# Side chains at the interface of a nanobody and ant aminopeptidase N

The target was aminopeptidase N from the ant Camponotus floridanus, in a sequence that may represent a single domain. The binding site lay across strands and adjoining loops, where aromatic and aliphatic side chains were mixed with polar and charged ones.

Target sequence: MQSVLDVSIQSIYNLEDKIINWTQLNHYPVINIKRTYNTNWLNVSIENSTNMWIFVNITTQSHSNLNKTLPKVWLLPHKPYQLQTIDFIDKNDWVLANIQSGCYRVNYDAENWSRLSKYLNFNAFDNIHVLDRAKIIDDTFHFLMTGRLNSTVFLDISHYLCRDADYIAWYPMFKNLEYMSNFFVFPESALIKV

Starting binder, a 120-residue nanobody (VHH): QVQLVESGGGLVQAGGSLRLSCAASGSIADMAVVGWYRQAPGKQREVVATSDEQGFALYADSVKGRFTISRDNDKNTVDLQMNNLKPEDTADYYCRAIRQLGEDELDDYWGQGTQVTVSS

Computed backbone of the complex, before any changes:
């Protein structure tokens, strides 16, 4: 029993290094994912163009267990935006973007954040990979602190952590709260008073 | 500004093949997405196949392996090859093209449709 716990702890620390790299790079470029819900289009863009090709892998709520075809998105140095249809998927799904070629933050439209929040809080949150759950916490905290996200959105999303016992999912919250404790009252306390 | 005209619809027996063609009055080379949609009587319009500007194709599960979308930027056409047709493929088929002019600006074009009937 004790040796199994020790191996599990070491595995967590190895994953912790990957998450630490993401959370310590606060100035990563932002990819915006804006959905039009009437026409079911996905507009993908990057705020600061790069000289690199960026592949954005889109996943959806219903895709993971059905082997469905997913949209492909490429952002290019000369065209840092792309429109893509998601008509092939359920109109009520949330979408989640992953960028495997580097470190980028991802912001969504308000409705997609709301869908993610409801899913994390009231559904089987562990259908979303633990690294993706951690990234959601880290990105939403960054957007809260930079004035890009309403505080109620961050608080609602982060509330799901009451259900999550995985240290990896919690790690960005611990680092963000440690950062906040050095300089001012936690954002949750300040925003609750408002 | 861009008009889309479908052709190639008609009556075909189950198991047969049909090729739909969509001719554009202007360039399709810079269209972000082109595709085919269908609407059966009493049902909502649904996507059948799309091709993005890199030529990557997506298909509805119900037609995957039977239908093939192709885009000819020189002829400004979007074709749908439909093989092994089934009665449930009976619908009005519509061509669609989307041009993205900027991050927040797009043009959305639809054709008038062509009827496909698959008899059992």
């Amino acid at each position: 029993m004790q040796s199994v716990l020790d191996v599990s702890i070491q595995s967590i620390y190895n994953l912790e290094d990957k998450i630490i790299n993401w959370t310590q790079l606060n100035h990563y470029p932002v990819i915006n994912i804006k959905r039009t819900y009437n026409t079911n289009w996905l507009n993908v863009s990057i705020e600061n163009s790069t000289n690199m090709w960026i592949f954005v892998n889109i996943t959806t709520q219903s895709h993971s267990n059905l082997n469905k075809t997913l949209p492909k998105v490429w952002l290019l140095p000369h065209k840092p935006y792309q429109l893509q249809t998601i008509d092939f998927i359920d109109k009520n799904d949330w979408v989640l973007a992953n960028i495997q070629s580097g470190c980028y933050r991802v912001n969504y439209d308000a409705e997609n954040w709301s869908r993610l929040s409801k899913y994390l809080n009231f559904n089987a949150f562990d259908n979303i990979h633990v690294l993706d759950r951690a990234k959601i916490i880290d990105d939403t905290f960054h957007f809260l602190m930079t004035g890009r996200l309403n505080s109620t959105v961050f608080l609602d999303i982060s509330h799901y952590l009451c259900r999550d016992a995985d240290y990896i999912a919690w790690y960005p919250m611990f680092k963000n709260l440690e950062y906040m404790s050095n300089f001012f009252v936690f954002p949750e306390s300040a925003l609750i008073k408002v | 500004q861009v008009q889309l005209v479908e052709s190639g619809g008609g009556l075909v027996q189950a198991g047969g093949s049909l090729r739909l063609s969509c001719a554009a009055s202007g360039s399709i080379a810079d269209m972000a997405v082109v595709g085919w949609y269908r609407q059966a009587p009493g049902k909502q319009r649904e996507v059948v196949a799309t091709s993005d500007e890199q030529g990557f194709a997506l298909y509805a599960d119900s037609v995957k392996g039977r239908f093939t979308i192709s885009r000819d930027n020189d002829k400004n056409t979007v074709d749908l090859q439909m093989n092994n047709l089934k009665p449930e493929d009976t619908a009005d088929y519509y061509c669609r093209a989307i041009r993205q002019l900027g991050e927040d600006e797009l043009d959305d074009y639809w054709g008038q449709g062509t009827q496909v009937t698959v008899s059992s």

Numbering runs sequentially along each chain and follows no antibody scheme. All structures and binding effects here were predicted by computation, not measured in a laboratory. Each trial altered the incumbent, meaning the best design up to that point.

## CDR2 and CDR3 against nonpolar side chains

Trial 1 made the substitution Q54F in CDR2, where Gln54 had hydrogen-bonded to target Gln82. The change improved predicted binding, and the variant became the incumbent. Phe54 lay against target Trp74 and Leu76, while binder Phe56 lost contact with target Lys72. Covering those nonpolar side chains with a ring probably repaid more than the hydrogen bond had.

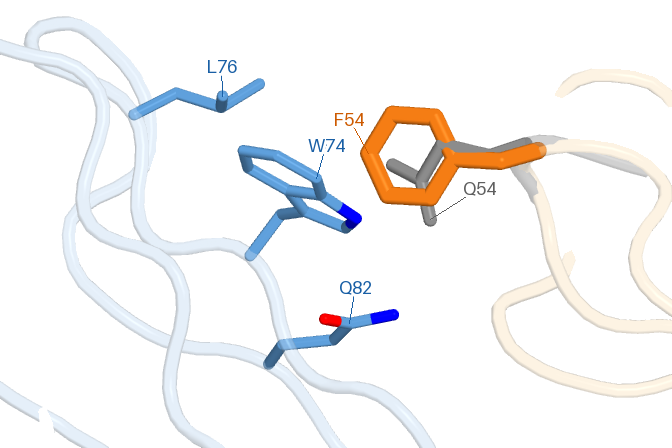
Q54F is shown with the old side chain in gray, the new one in orange, and target Trp74, Leu76 and Gln82 in blue. These views use one predicted model apiece and draw its polar contacts as dashes; the discussion ignores those that don't recur across predictions.

Trial 2 introduced L106W in CDR3, where Leu106 had rested on target Leu83. Compared with the incumbent, the variant showed a loss of predicted affinity and was dropped. Trp106 still met Leu83, and CDR2 even gained contacts, so the contacts did not explain the loss. The indole may have been too bulky.

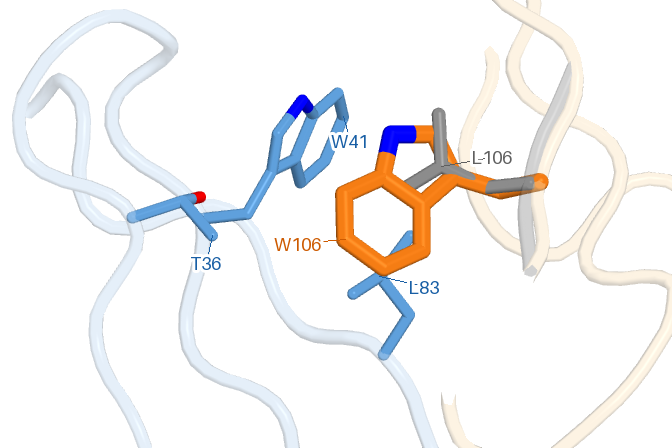
L106W is shown with target Thr36, Trp41 and Leu83.

Trial 3 tested L58Q in CDR2, whose leucine had touched target Thr69, Pro71 and Phe88. Modelled recognition of the target about equalled that of the incumbent, which stayed in place. Of those partners Gln58 kept only Phe88, suggesting that the others contributed little.

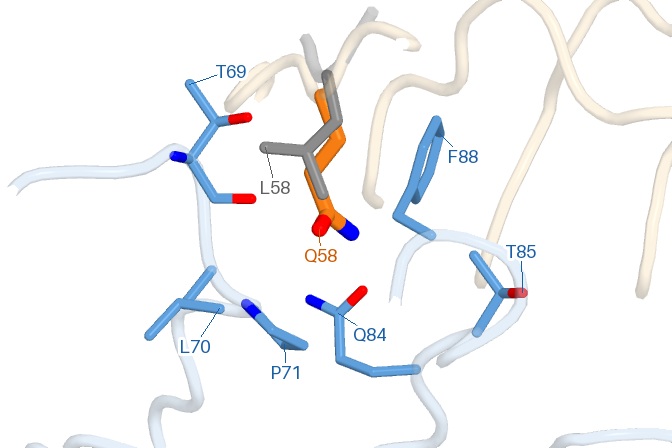
L58Q is shown among target residues including Thr69, Pro71 and Phe88.

## The CDR3 tip and its surroundings

Trial 4 made G102S, at a binder glycine that only grazed target Tyr81. The variant was predicted to bind about as tightly as the incumbent and was not kept. Ser102 was similarly marginal, its hydroxyl apparently finding no target partner.

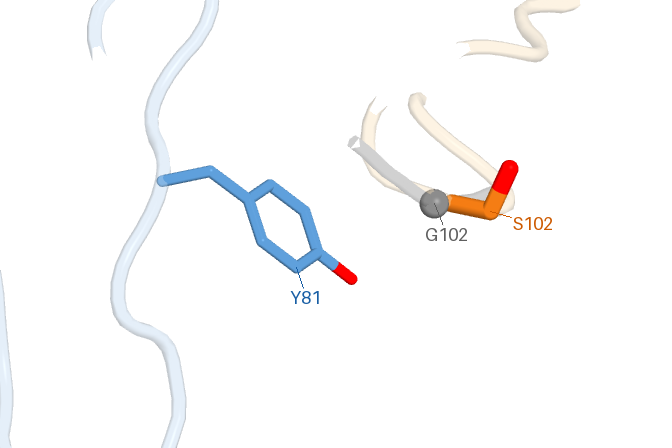
G102S is shown beside target Tyr81.

Trial 5 placed L101N next door, where the leucine also just brushed target Tyr81. Carrying it, the binder was expected to bind like the incumbent, which was retained. Asn101 made no lasting target contact, and a salt bridge that appeared between binder Asp104 and target Lys34 brought no evident net gain.

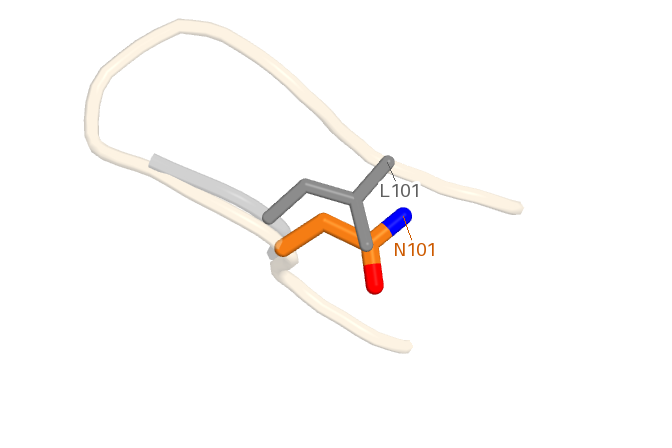
L101N is shown with no target residue near enough to draw.

Trial 6 combined L58M, Q100L and E103Y. Binder Leu58 had touched target Thr69, Pro71 and Phe88. Binder Gln100 had lain against target Tyr81 and Leu83, hydrogen-bonding to Asn43 and the Leu83 backbone, while binder Glu103 had hydrogen-bonded to target Ser45 and, through its backbone, Asn43. The variant's computed affinity was lower than the incumbent's, and it was set aside.

Met58 merely skimmed target Gln82, and Leu100 kept the packing without the hydrogen bonds. Tyr103 retained its backbone bond but traded target Ser45 for Lys34. The pose shifted, bringing new contacts with target Tyr81 and Leu83 but separating framework Tyr37 and Val47 from target Asp87. Lost polar anchoring was a plausible cause, though no single substitution could be blamed.

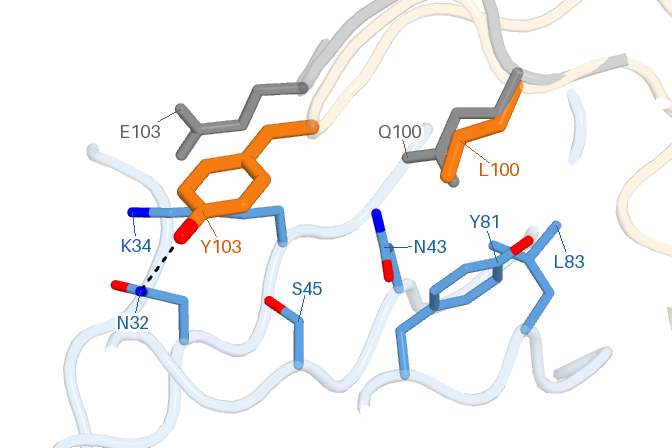
Q100L and E103Y are shown near target Lys34, Asn43, Ser45, Tyr81 and Leu83, with the old binder laid onto the new pose.

Trial 7 joined L58F, Q100W and G102V, replacing the binder's leucine on target Phe88, its glutamine bonded to target Asn43 and Leu83, and its glycine near target Tyr81. Together they greatly impaired predicted binding and were discarded. No reliable pose emerged, so new contacts could not be read. As in trial 6, removing Gln100 may have contributed, but so might the added bulk at any of these positions.

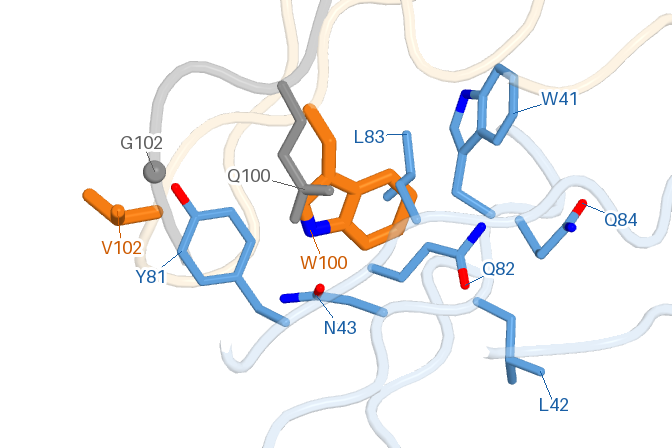
Q100W and G102V are shown near target Trp41, Asn43, Tyr81 and Leu83, with the variant laid onto the earlier design's pose.

## Charged positions and the CDR3 tip

Trial 8 made D52F in CDR2, where Asp52 had hydrogen-bonded to target Gln84. Against the incumbent, the variant showed a large loss of predicted affinity and was rejected. It could not be placed on the target with confidence. A phenyl ring cannot replace that hydrogen bond and may also have crowded the site.

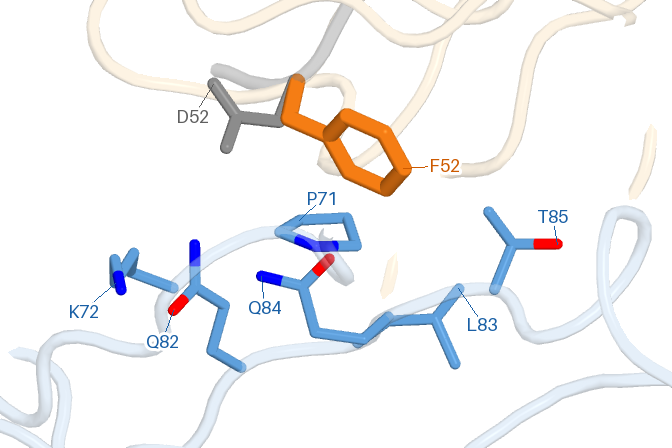
D52F is shown among target residues including Lys72, Gln82 and Gln84.

Trial 9 returned to the binder glycine near target Tyr81 with G102A. Predicted recognition was about equal to the incumbent's, so glycine stayed. Ala102 hardly reached Tyr81, and its methyl group presumably buried little surface.

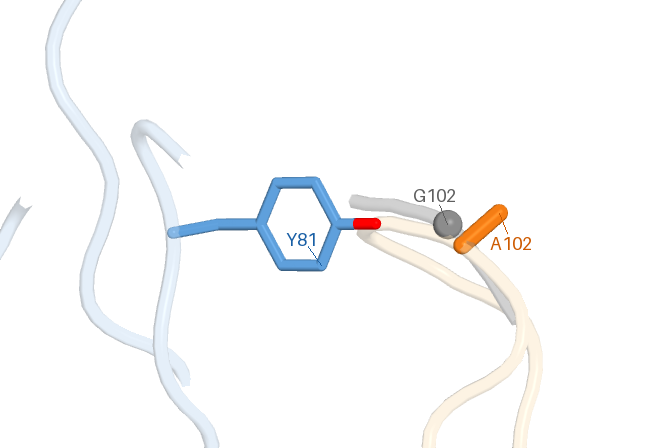
G102A is shown beside target Tyr81.

Trial 10 applied L101I to the binder leucine at the fringe of target Tyr81. The variant was modelled as binding about as tightly as the incumbent and was not adopted. Ile101 made the same glancing contact, so side-chain branching seemed unimportant here.

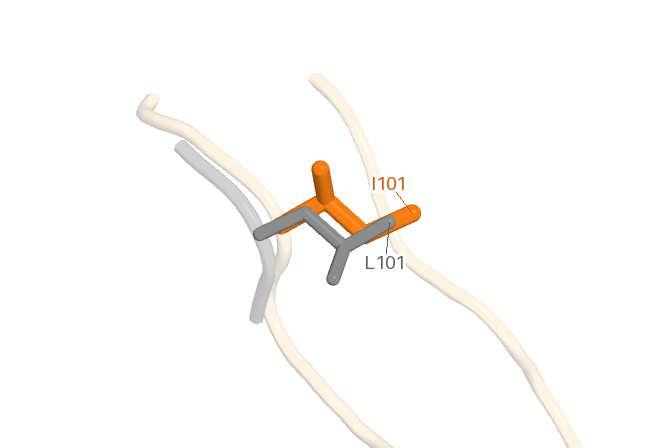
L101I is shown with no target residue within drawing range.

Trial 11 tested D52N, again replacing the binder aspartate bonded to target Gln84. Carrying it, the binder was predicted to bind worse than the incumbent, and Asp52 stayed. Asn52 only brushed target Lys72, Gln82 and Gln84, without the hydrogen bond. Because asparagine nearly matches aspartate in size, this result and D52F together suggested that the carboxylate itself mattered.

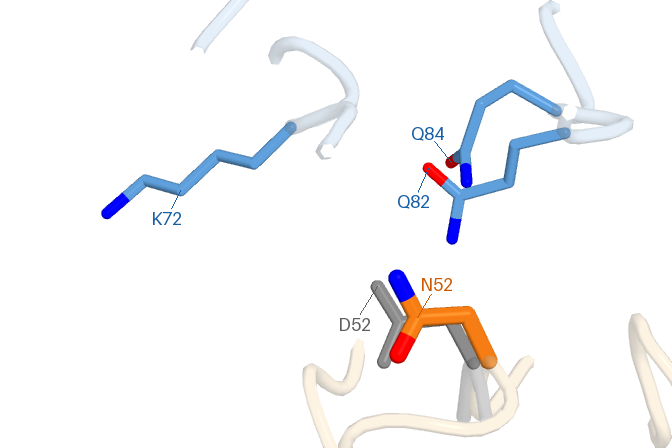
D52N is shown with target Lys72, Gln82 and Gln84.

Trial 12 made R96L at the base of CDR3, where Arg96 had leaned on target Trp41 and formed a salt bridge with Asp87. Computed affinity was far lower than the incumbent's, and the variant was dropped. No dependable pose was found. Leucine probably lacked the reach and charge to serve both partners.

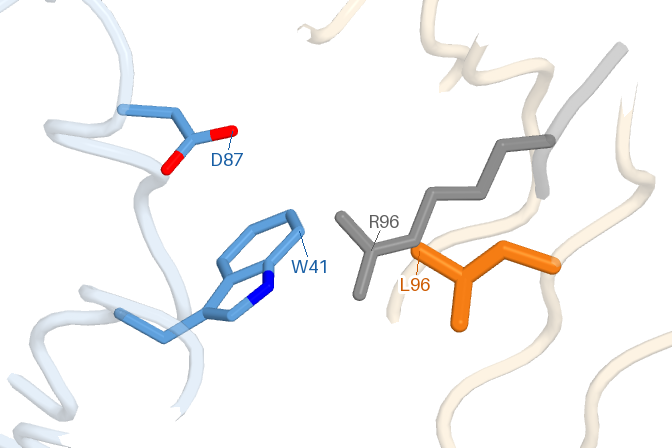
R96L is shown with target Trp41 and Asp87.

Trial 13 tried G102K at the binder glycine skirting target Tyr81. It scarcely moved predicted binding and was not carried forward. Lys102 found no stable target partner and likely faced solvent, consistent with the tolerance of serine and alanine.

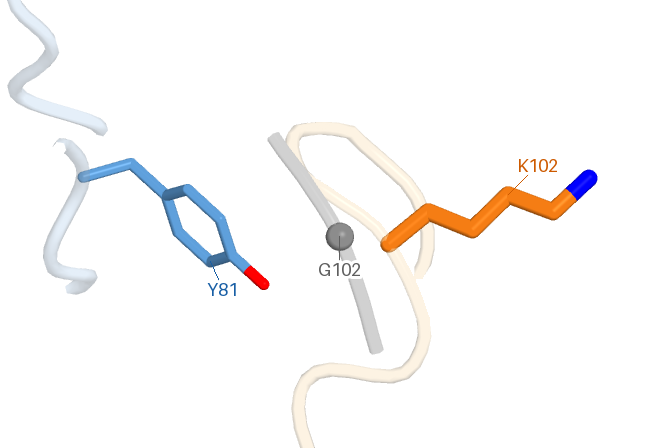
G102K is shown beside target Tyr81.

## Around target Leu83, Thr85 and Trp41

Trial 14 combined V33I in CDR1 with E53Y and L58Q in CDR2. In the incumbent, Val33 had lightly touched target Trp41, Leu83, Gln84 and Thr85, Glu53 had formed a salt bridge with target Lys79, and Leu58 had met target Thr69, Pro71 and Phe88. The variant showed a gain in predicted affinity and became the incumbent.

Ile33 settled against target Leu83, Gln84 and Thr85, and Tyr53 lay along target Lys79. Gln58 kept target Phe88 and hydrogen-bonded to the Thr85 backbone. Elsewhere, binder Phe54 gained packing with target Gln82, while binder Tyr37 and Gln100 lost theirs with target Asp87 and Leu83, respectively. A closer fit along the strand may have helped. L58Q alone had been neutral, so the gain appeared to need at least one of its companions.

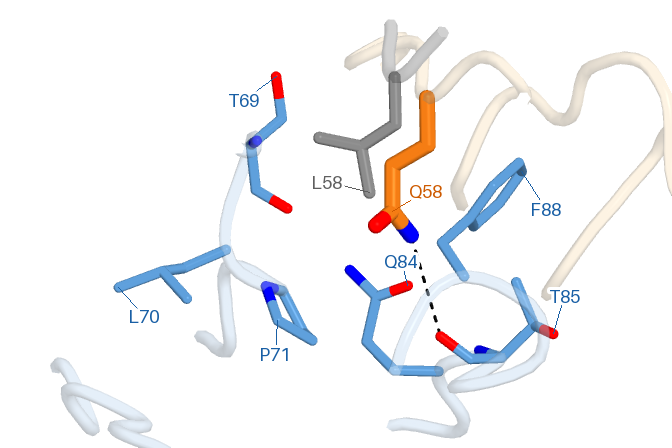
L58Q is shown among target residues including Gln84, Thr85 and Phe88.

Trial 15 introduced R96I, although binder Arg96 now only grazed target Trp41 and Asp87. Modelled recognition was poorer than in the incumbent, so arginine remained. Ile96 held no persistent target contact, binder Ile33 lost target Thr85, and binder Leu106 lost target Trp41. Taken with R96L, this suggested that arginine supplied a useful charge and perhaps supported neighbouring packing.

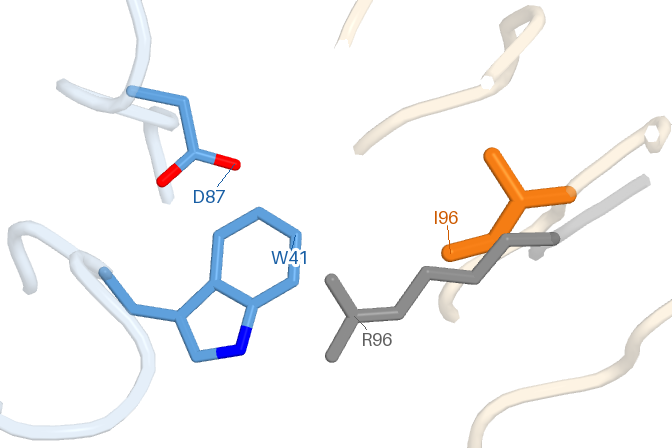
R96I is shown with target Trp41 and Asp87.

Trial 16 made L106I, where binder Leu106 had rested on target Trp41 and Leu83. The variant was predicted to bind more tightly than the incumbent and replaced it. Ile106 kept both partners, and binder Gln100 regained its packing against target Leu83. Considered alongside L106W, the result pointed to shape mattering more than added size.

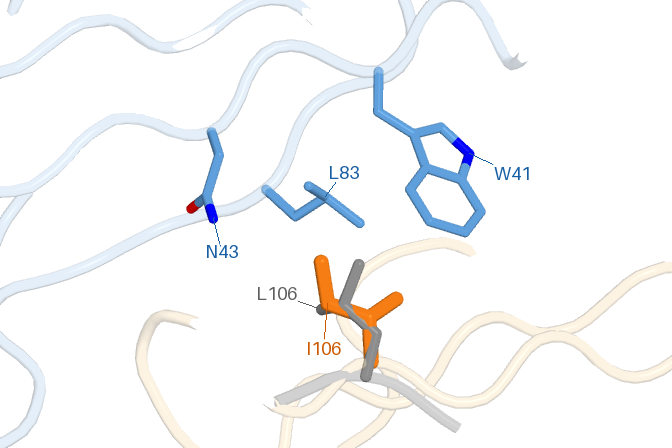
L106I is shown with target Trp41, Asn43 and Leu83.

## The whole interface

The best design carried V33I, E53Y, Q54F, L58Q and L106I. It was predicted to bind far better than the starting nanobody, with a confidently modelled interface.

Final sequence: QVQLVESGGGLVQAGGSLRLSCAASGSIADMAIVGWYRQAPGKQREVVATSDYFGFAQYADSVKGRFTISRDNDKNTVDLQMNNLKPEDTADYYCRAIRQLGEDEIDDYWGQGTQVTVSS

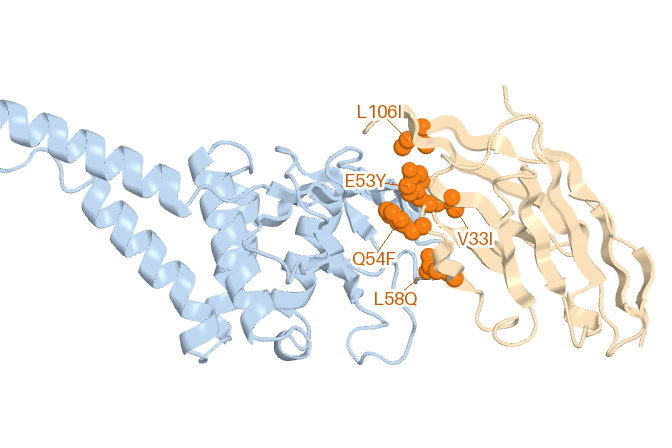
The final complex is shown with the target in pale blue, the binder in pale orange, and side chains that differ from the start as orange spheres.

For this target, the predictions favored fitted nonpolar packing around preserved polar anchors. The packing came from an aromatic ring at binder position 54, over target Trp74 and Leu76, and isoleucine at 106, against target Trp41 and Leu83. Binder Ile33, Tyr53 and Gln58 were supported only as a group, and the Gln58 hydrogen bond did not persist in the final model.

The clearest anchors were binder Asp52, facing target Gln84, and binder Arg96, facing target Asp87. Combined substitutions gave weaker grounds for keeping the hydrogen-bonding side chains of binder Gln100 and Glu103. Binder Tyr37, Val47 and Thr50 covered the target stretch from Thr85 to Phe88, and binder Ile98 met target Trp41, but none was varied.

Single substitutions at binder positions 101 and 102 offered little. The predictions disfavored removing the carboxylate at 52, placing an aliphatic residue at 96, putting tryptophan at 106, and enlarging 58, 100 and 102 together.